The target is a response regulatory domain-containing protein from Burkholderiaceae, and the sequence used here may be just one domain of it. A nanobody (VHH) is modelled against a site in its C-terminal half, made up of helical surfaces and the loops beside them.

Target sequence: MCNARFVSIVEDDEALRLAMDTLVRSFGRQTLLFASAEEFLTSGLIVESACVLCDVMLDGISGIAMHEKMLELGYRTPVLFLTSFPTRDQTVRAMTNGALAVLSKPVDADTIAHWLGIMLDSPRQRPSTGEAPSFPND

Starting nanobody: QWQLVESGGGLVQAGGSLRLSCTASGFTFSIHSMGWYRQTAGNEREWVAFILSIGDPYYADSVKGRFTISRDNAKNTVYLQMNSLKPEDTAVYYCAAVAFGDGFHEHWGQGTPVTVSS

Folding the sequences together gives this model.
Amino acid sequence: MCNARFVSIVEDDEALRLAMDTLVRSFGRQTLLFASAEEFLTSGLIVESACVLCDVMLDGISGIAMHEKMLELGYRTPVLFLTSFPTRDQTVRAMTNGALAVLSKPVDADTIAHWLGIMLDSPRQRPSTGEAPSFPND
Amino acid sequence: QWQLVESGGGLVQAGGSLRLSCTASGFTFSIHSMGWYRQTAGNEREWVAFILSIGDPYYADSVKGRFTISRDNAKNTVYLQMNSLKPEDTAVYYCAAVAFGDGFHEHWGQGTPVTVSS
């Protein structure tokens, strides 16, 4: 049984990435840090992520495209997006894909703690092994 | 104008069940995450359950295994099935929706009271 333990942080700005790391660790959580969506997706550490804090606007593929790749790979890991420049189309796409929320930066510590509590203090249902959907093809 | 209307609360004996409903209007319900919160007098609201637009549920430890959140996007309604109720579950229950784009905002209903007697 996999027991995912880390808050994975995907943020291309090093100062913001380290600030978020410090904040999340101050809540007593362990973190993994990634500078790009590509780094996260190729890390072999998706399965170790209990949740993901992700910028929408990244160098390379977007955070939203990263989340779509996670879904294609069968990961239902909770994702919270942060962005300085929200657009309605990006927000609708992220939420339609099942993100918990899309928050505008700056985000205060109490808001981050609230969302971490939701994502980490509830067991998420793990999909069955593989990509078998629950719809009529079963 | 966003509206959330909770119903289904009442008085029930310990061990009993209630089903709460929350009907939404004034926004595109199917793309919002929805939650249930509860509040006792003199305390802050406490998160109970949360459901993504795609139907994945999350529960507080205190209700896990006893409460089930679900949604019906065609009816713009989120439900909370509460089984094996305890006196500690006595509270006013609020439905909430998460606002887009402007930081973290929650839109609240008026609340529905639940009393669990021993």
């Amino acid at each position: 049984m996999c027991n995912a333990r880390f808050v994975s942080i995907v943020e291309d700005d090093e100062a913001l990435r380290l600030a978020m790391d410090t904040l999340v660790r101050s809540f007593g959580r362990q973190t993994l840090l990634f500078a790009s969506a590509e780094e996260f997706l190729t890390s072999g550490l998706i399965v170790e992520s209990a949740c993901v804090l992700c910028d929408v606007m990244l160098d390379g593929i977007s955070g939203i495209a990263m989340h779509e790749k996670m879904l294609e790979l069968g990961y239902r890991t909770p994702v919270l997006f942060l962005t300085s420049f929200p657009t309605r189309d990006q927000t609708v796409r992220a939420m339609t894909n099942g993100a918990l929320a899309v928050l505008s930066k700056p985000v205060d510590a109490d808001t981050i703690a609230h969302w971490l509590g939701i994502m980490l203090d509830s067991p998420r249902q793990r999909p069955s092994t593989g990509e078998a959907p629950s719809f009529p093809n079963d | 104008q966003w509206q959330l209307v909770e119903s289904g609360g009442g008085l029930v004996q310990a061990g009993g069940s209630l089903r709460l409903s929350c009907t939404a209007s004034g926004f595109t319900f199917s793309i919002h995450s929805m939650g249930w919160y509860r509040q006792t007098a003199g305390n802050e609201r406490e998160w109970v359950a949360f459901i993504l637009s795609i139907g994945d549920p999350y529960y507080a430890d205190s209700v896990k295994g006893r409460f089930t959140i679900s949604r019906d996007n065609a009816k713009n309604t989120v439900y909370l099935q509460m089984n094996s109720l305890k006196p500690e579950d006595t509270a006013v229950y609020y439905c909430a929706a998460v606002a887009f784009g402007d930081g973290f905002h929650e839109h609240w209903g008026q609340g529905t009271p639940v009393t669990v007697s021993s």

At the start, the binder's W47, F50, V98 and F104 cover a helical patch around target H114, W115 and I118, while binder Y37 and E106 hydrogen-bond to H114. In CDR2, L52 and I54 lie along the target stretch from N97 to L100, and Y58 sits among target P78, L100, I118 and S122.

All structures and binding changes described here are computational predictions, not experimental observations. Each round makes substitutions in the best design so far, called the parent, and is compared with it.

## Round 1: G101→E

G101→E in CDR3 gives a predicted loss. In the parent, the backbone of this glycine hydrogen-bonds to target S104, whereas the variant cannot be placed reliably on the target. Glutamate adds bulk and charge and narrows the backbone angles available, any of which could disturb such a close approach. The starting design remains the parent.

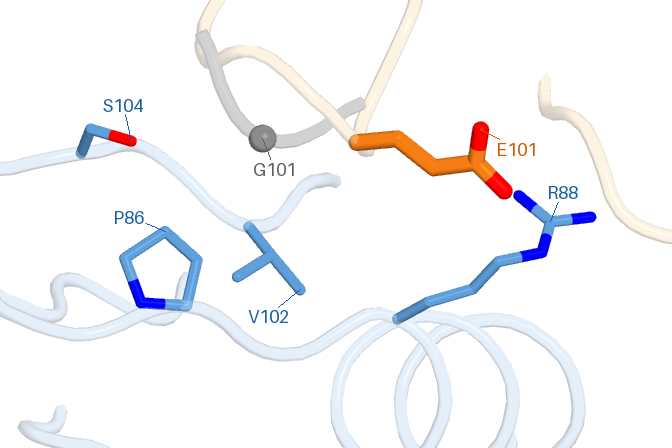
G101→E with the variant laid onto the parent's pose, showing the old residue in gray, the new one in orange and target P86, R88, V102 and S104 in blue. The close-ups each come from a single predicted structure, whose polar contacts are dashed; a bond that most other predictions lack is treated as absent in the text.

## Round 2: V98→I

Predicted affinity decreases with V98→I, also in CDR3. The valine rests against target W115, and the isoleucine variant has no dependable binding geometry. Both side chains are hydrophobic and β-branched, so the likely issue is size: there may be no room for another carbon beside the tryptophan. Valine stays.

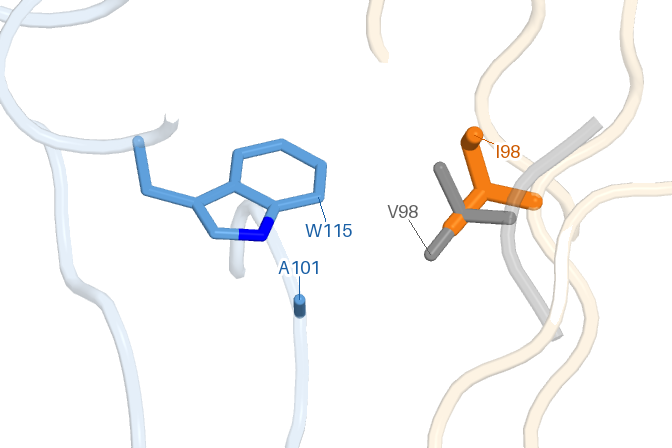
V98→I beside target A101 and W115.

## Round 3: D102→N

The CDR3 substitution D102→N is expected to reduce affinity. The aspartate only grazes target S104, and the variant's placement is uncertain, so the contacts do not explain the result. Asparagine keeps roughly the same shape without the charge, which hints at an electrostatic or loop-shaping role for D102. The substitution is dropped.

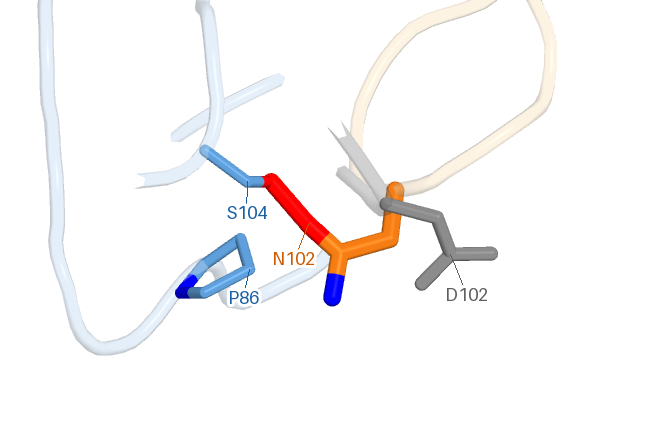
D102→N with target P86 and S104.

## Round 4: P57→T + F100→T

Combining P57→T in CDR2 with F100→T in CDR3 produces a large predicted gain. Proline 57 has no persistent contact with the target, but T57 forms a backbone-to-backbone hydrogen bond with target Q125. At binder position 100, threonine keeps the phenylalanine's contact with target T91 and gives up the one with M95.

The whole nanobody also shifts. Its D56 now lies against target R124 and forms a salt bridge with it, and its W47 reaches target H114. Meanwhile, binder F50 and Y58 lose contact with target I118 and P78, respectively.

Replacing proline restores a backbone NH and frees the chain, which plausibly helps CDR2 pair with the target's C-terminal loop. This round alone cannot divide the credit between the substitutions, and both pass into the new parent.

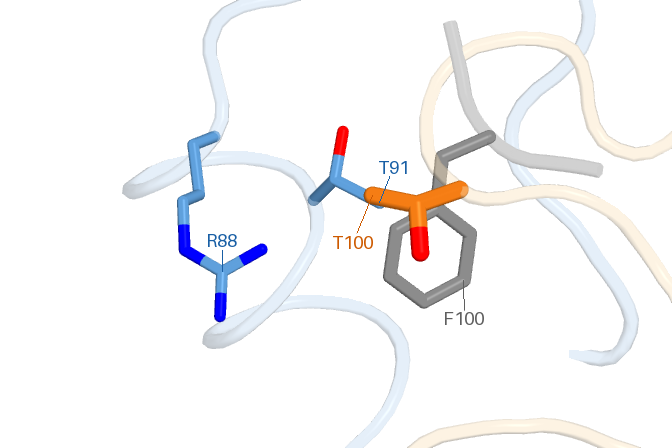
F100→T near target R88 and T91, with the old binder laid onto the new pose.

## Round 5: D56→R

With D56→R in CDR2, predicted binding is much weaker. The parent's aspartate nestles against target R124 and R126 and forms salt bridges with them, while the variant finds no convincing pose. Reversing the charge probably turns attraction to this arginine-rich loop into repulsion. The parent keeps D56.

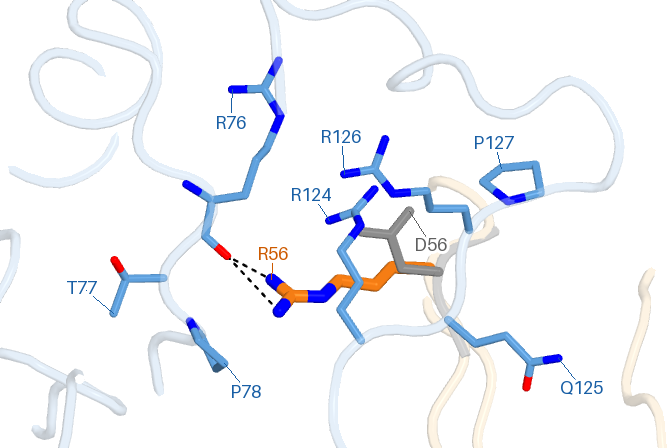
D56→R among target residues including R76, R124, Q125 and R126.

## Round 6: G55→A + D56→T

The CDR2 pair G55→A + D56→T brings a large predicted loss. In the parent, G55 just brushes target P127, next to the salt bridges made by D56. No reliable complex emerges for the variant. Threonine cannot supply the negative charge, and alanine may strain a turn that suits glycine, but the effects are not separated here. Neither is kept.

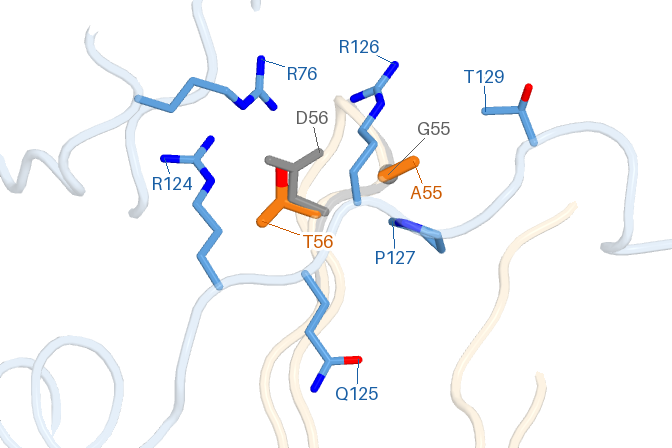
G55→A + D56→T laid onto the parent's pose, near target R76, R124, R126 and P127.

## Round 7: L52→K

Predicted affinity decreases sharply for L52→K in CDR2. The leucine makes a hydrophobic contact with target L100, and the lysine variant does not settle into a clear position. A reasonable inference is that a long, positive side chain is a poor match for a nonpolar spot with target R124 nearby. The parent is unchanged.

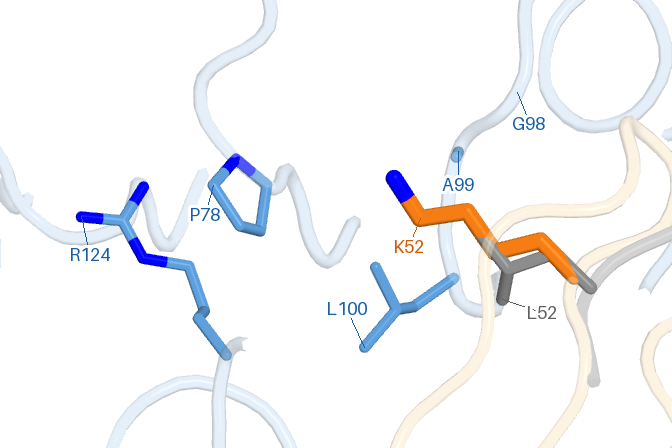
L52→K with target P78, G98, A99, L100 and R124.

## Round 8: D56→S

On its own, D56→S is expected to reduce affinity greatly. Serine cannot reproduce the salt bridges to target R124 and R126, and the modelled complex becomes unreliable. Because serine is small and neutral, neither crowding nor repulsion is a likely cause. Together with rounds 5 and 6, this points to the carboxylate itself as what matters, and D56 stays.

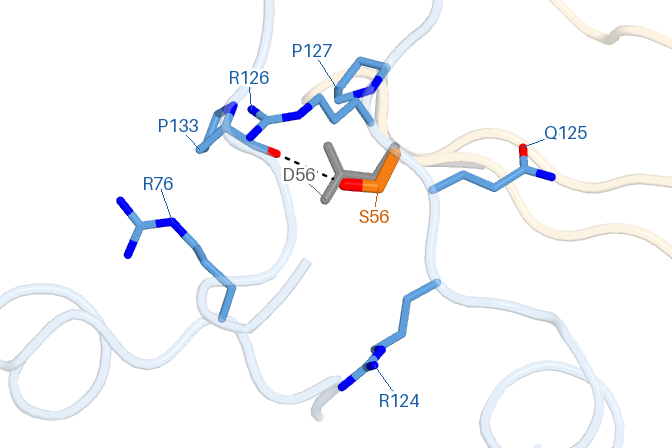
D56→S with target residues including R76, R124, R126 and P127.

## Round 9: S33→R + F104→Y

S33→R in CDR1 plus F104→Y in CDR3 leads to a predicted loss. Where the serine only skims target M95, A99 and L100, arginine lies against M95 and hydrogen-bonds to the L100 backbone. The binder's aromatic ring at 104 moves from target T111 to A101 and V102.

The pose shifts too. Binder S53 gains a hydrogen bond to the backbone of target T96, and binder K64 and V98 meet target P123 and M95, respectively. However, binder Y37 loses its hold on target H114, and D56 loses its salt bridge to target R124. The new contacts apparently do not make up for those displaced, though neither substitution can be blamed alone. Both are discarded.

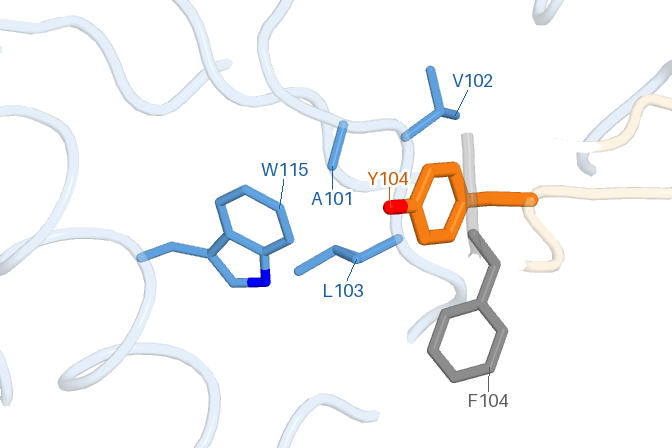
F104→Y near target A101, V102, L103 and W115, with the old binder laid onto the new pose.

## Round 10: I54→R

For I54→R in CDR2, predicted binding is far weaker. Isoleucine sits against target G98, where the lack of a side chain lets a nonpolar group approach the backbone. The arginine variant yields no trustworthy pose. Its length may not fit, and its charge could be unwelcome near target R76. I54 is retained.

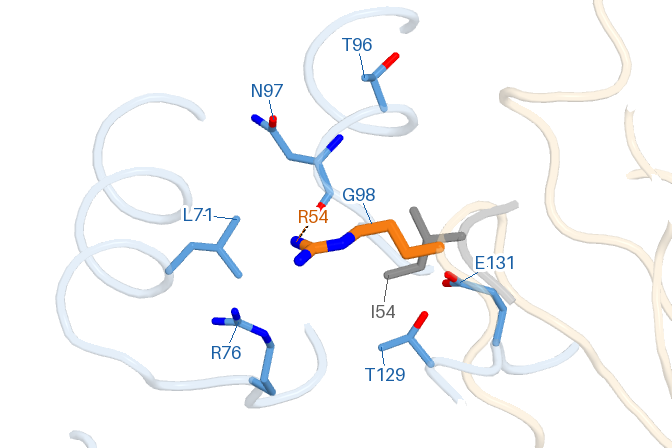
I54→R with target residues including R76, T96, N97 and G98.

## Round 11: S33→Y + G103→Y

A large predicted loss follows S33→Y + G103→Y, in CDR1 and CDR3. Both original residues touch the target only lightly, S33 around M95, A99 and L100, and G103 at V102 and L103. Light contact need not mean spare room, and either ring might crowd the interface or reshape its loop. The variant's pose is too uncertain to tell, and the parent stands.

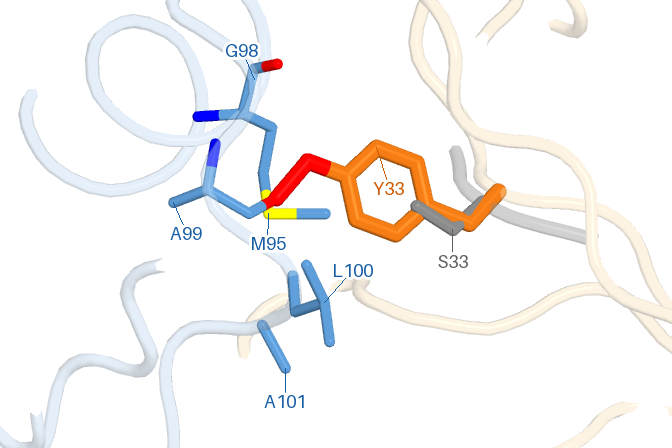
S33→Y beside target M95, G98, A99, L100 and A101.

## Round 12: L52→T

L52→T in CDR2 is expected to enhance affinity. Threonine contacts target L100 just as leucine does, so the differences lie around it. Binder F50 regains target I118, I54 regains target N97, and Y58 regains target P78. In exchange, packing is lost between binder W47, D56 and Y59 and target H114, R126 and Q125, respectively.

A shorter, neutral side chain may let the neighboring residues settle closer, which would also fit the result with lysine. This variant becomes the parent.

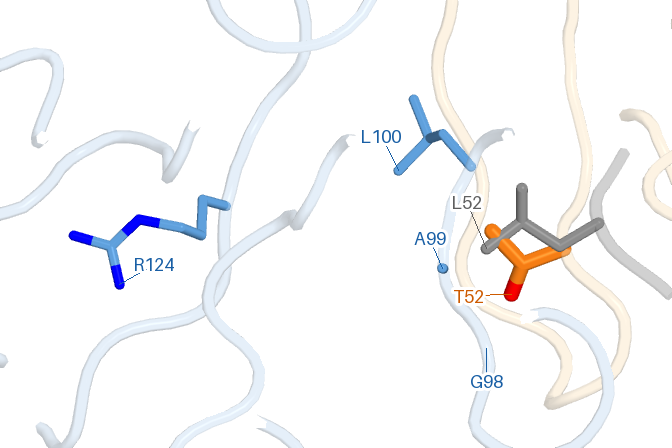
L52→T with target G98, A99, L100 and R124.

## Round 13: T52→R + Y59→T

Predicted affinity decreases steeply with T52→R + Y59→T, both in CDR2. The arginine hydrogen-bonds to the backbones of target R76 and G98 and lies against P78 and L100, but it also brings its charge close to target R124. Binder I54 gains a backbone hydrogen bond to target R76 and loses N97, while binder Y58 comes away from target L100 and M119. T59 preserves the tyrosine's backbone hydrogen bond to target S122.

Repulsion at position 52 would agree with round 7, although removing the tyrosine ring may contribute as well. Neither substitution is carried forward.

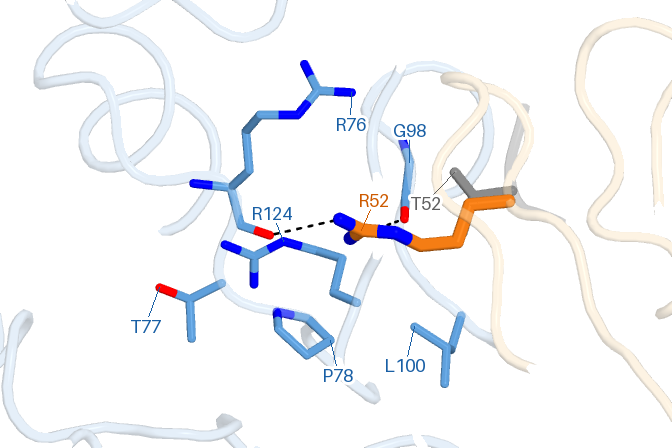
T52→R among target R76, T77, P78, G98, L100 and R124.

## Round 14: T100→F

T100→F restores the starting CDR3 residue and leaves predicted binding essentially unchanged. Phenylalanine keeps the contact with target T91 and adds V92, to no evident benefit. Since either residue serves here, the gain in round 4 probably owes more to P57→T, with the caveat that the background now includes T52. The parent keeps T100.

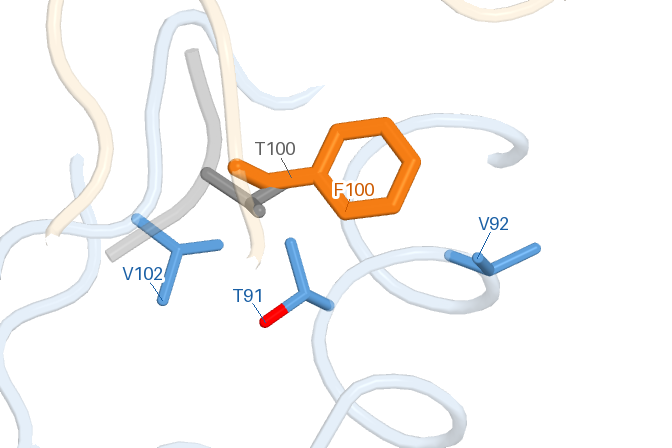
T100→F beside target T91, V92 and V102.

## Round 15: H32→S

The CDR1 substitution H32→S yields a predicted gain. Neither histidine nor serine makes a lasting contact with the target. Next door, binder I31 picks up target T96, while farther away binder Y58 loses target L100. The effect looks indirect, perhaps because a smaller residue lets CDR1 rearrange, but the contacts do not establish this. S32 is kept.

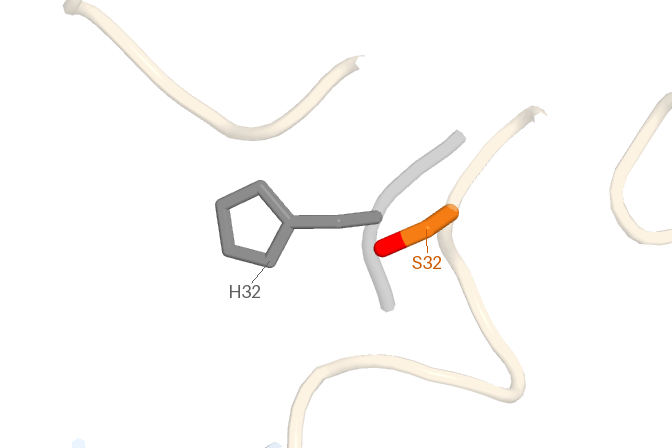
H32→S, with no target residue close enough to be drawn.

## The resulting design

The best design is the one from round 15, carrying H32→S + L52→T + P57→T + F100→T. Its predicted binding is much stronger than that of the starting nanobody, and its interface is modelled with confidence.

Final nanobody: QWQLVESGGGLVQAGGSLRLSCTASGFTFSISSMGWYRQTAGNEREWVAFITSIGDTYYADSVKGRFTISRDNAKNTVYLQMNSLKPEDTAVYYCAAVATGDGFHEHWGQGTPVTVSS

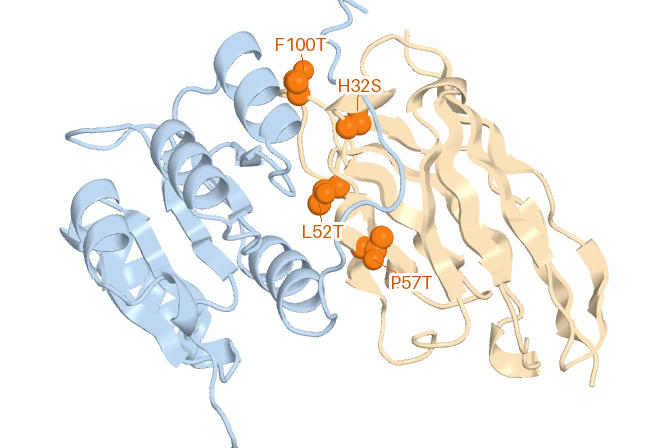
The whole final complex, with the target in pale blue, the binder in pale orange and the side chains that differ from the start as orange spheres.

## What this target wants from a binder

The predictions favor hydrophobic cover over target L100, W115 and I118, supplied by binder W47, F50, Y58, V98 and F104. Hydrogen bonds surround it: binder Y37 to target H114, binder S33 and S53 to the target backbone at A99, L100 and M95, and the backbone of binder Y59 to target S122.

In CDR2, they favor a negative charge at 56, facing the target's arginines. Its salt-bridge partner varies and is R76 in the final model, with R124 still in contact. Position 52 does best with compact, neutral threonine, and 54 with nonpolar isoleucine. Threonine appears preferable to proline at 57, although its hydrogen bond to target Q125 is not among the final contacts. Elsewhere in the binder, serine is favored over histidine at 32, and 100 accepts threonine or phenylalanine.

The predictions argue against positive charge at binder positions 52, 54 and 56, and against neutralizing D56. They also favor leaving V98, G101 and D102 alone. Bulky residues at 33 look risky, though they are only tested alongside other substitutions.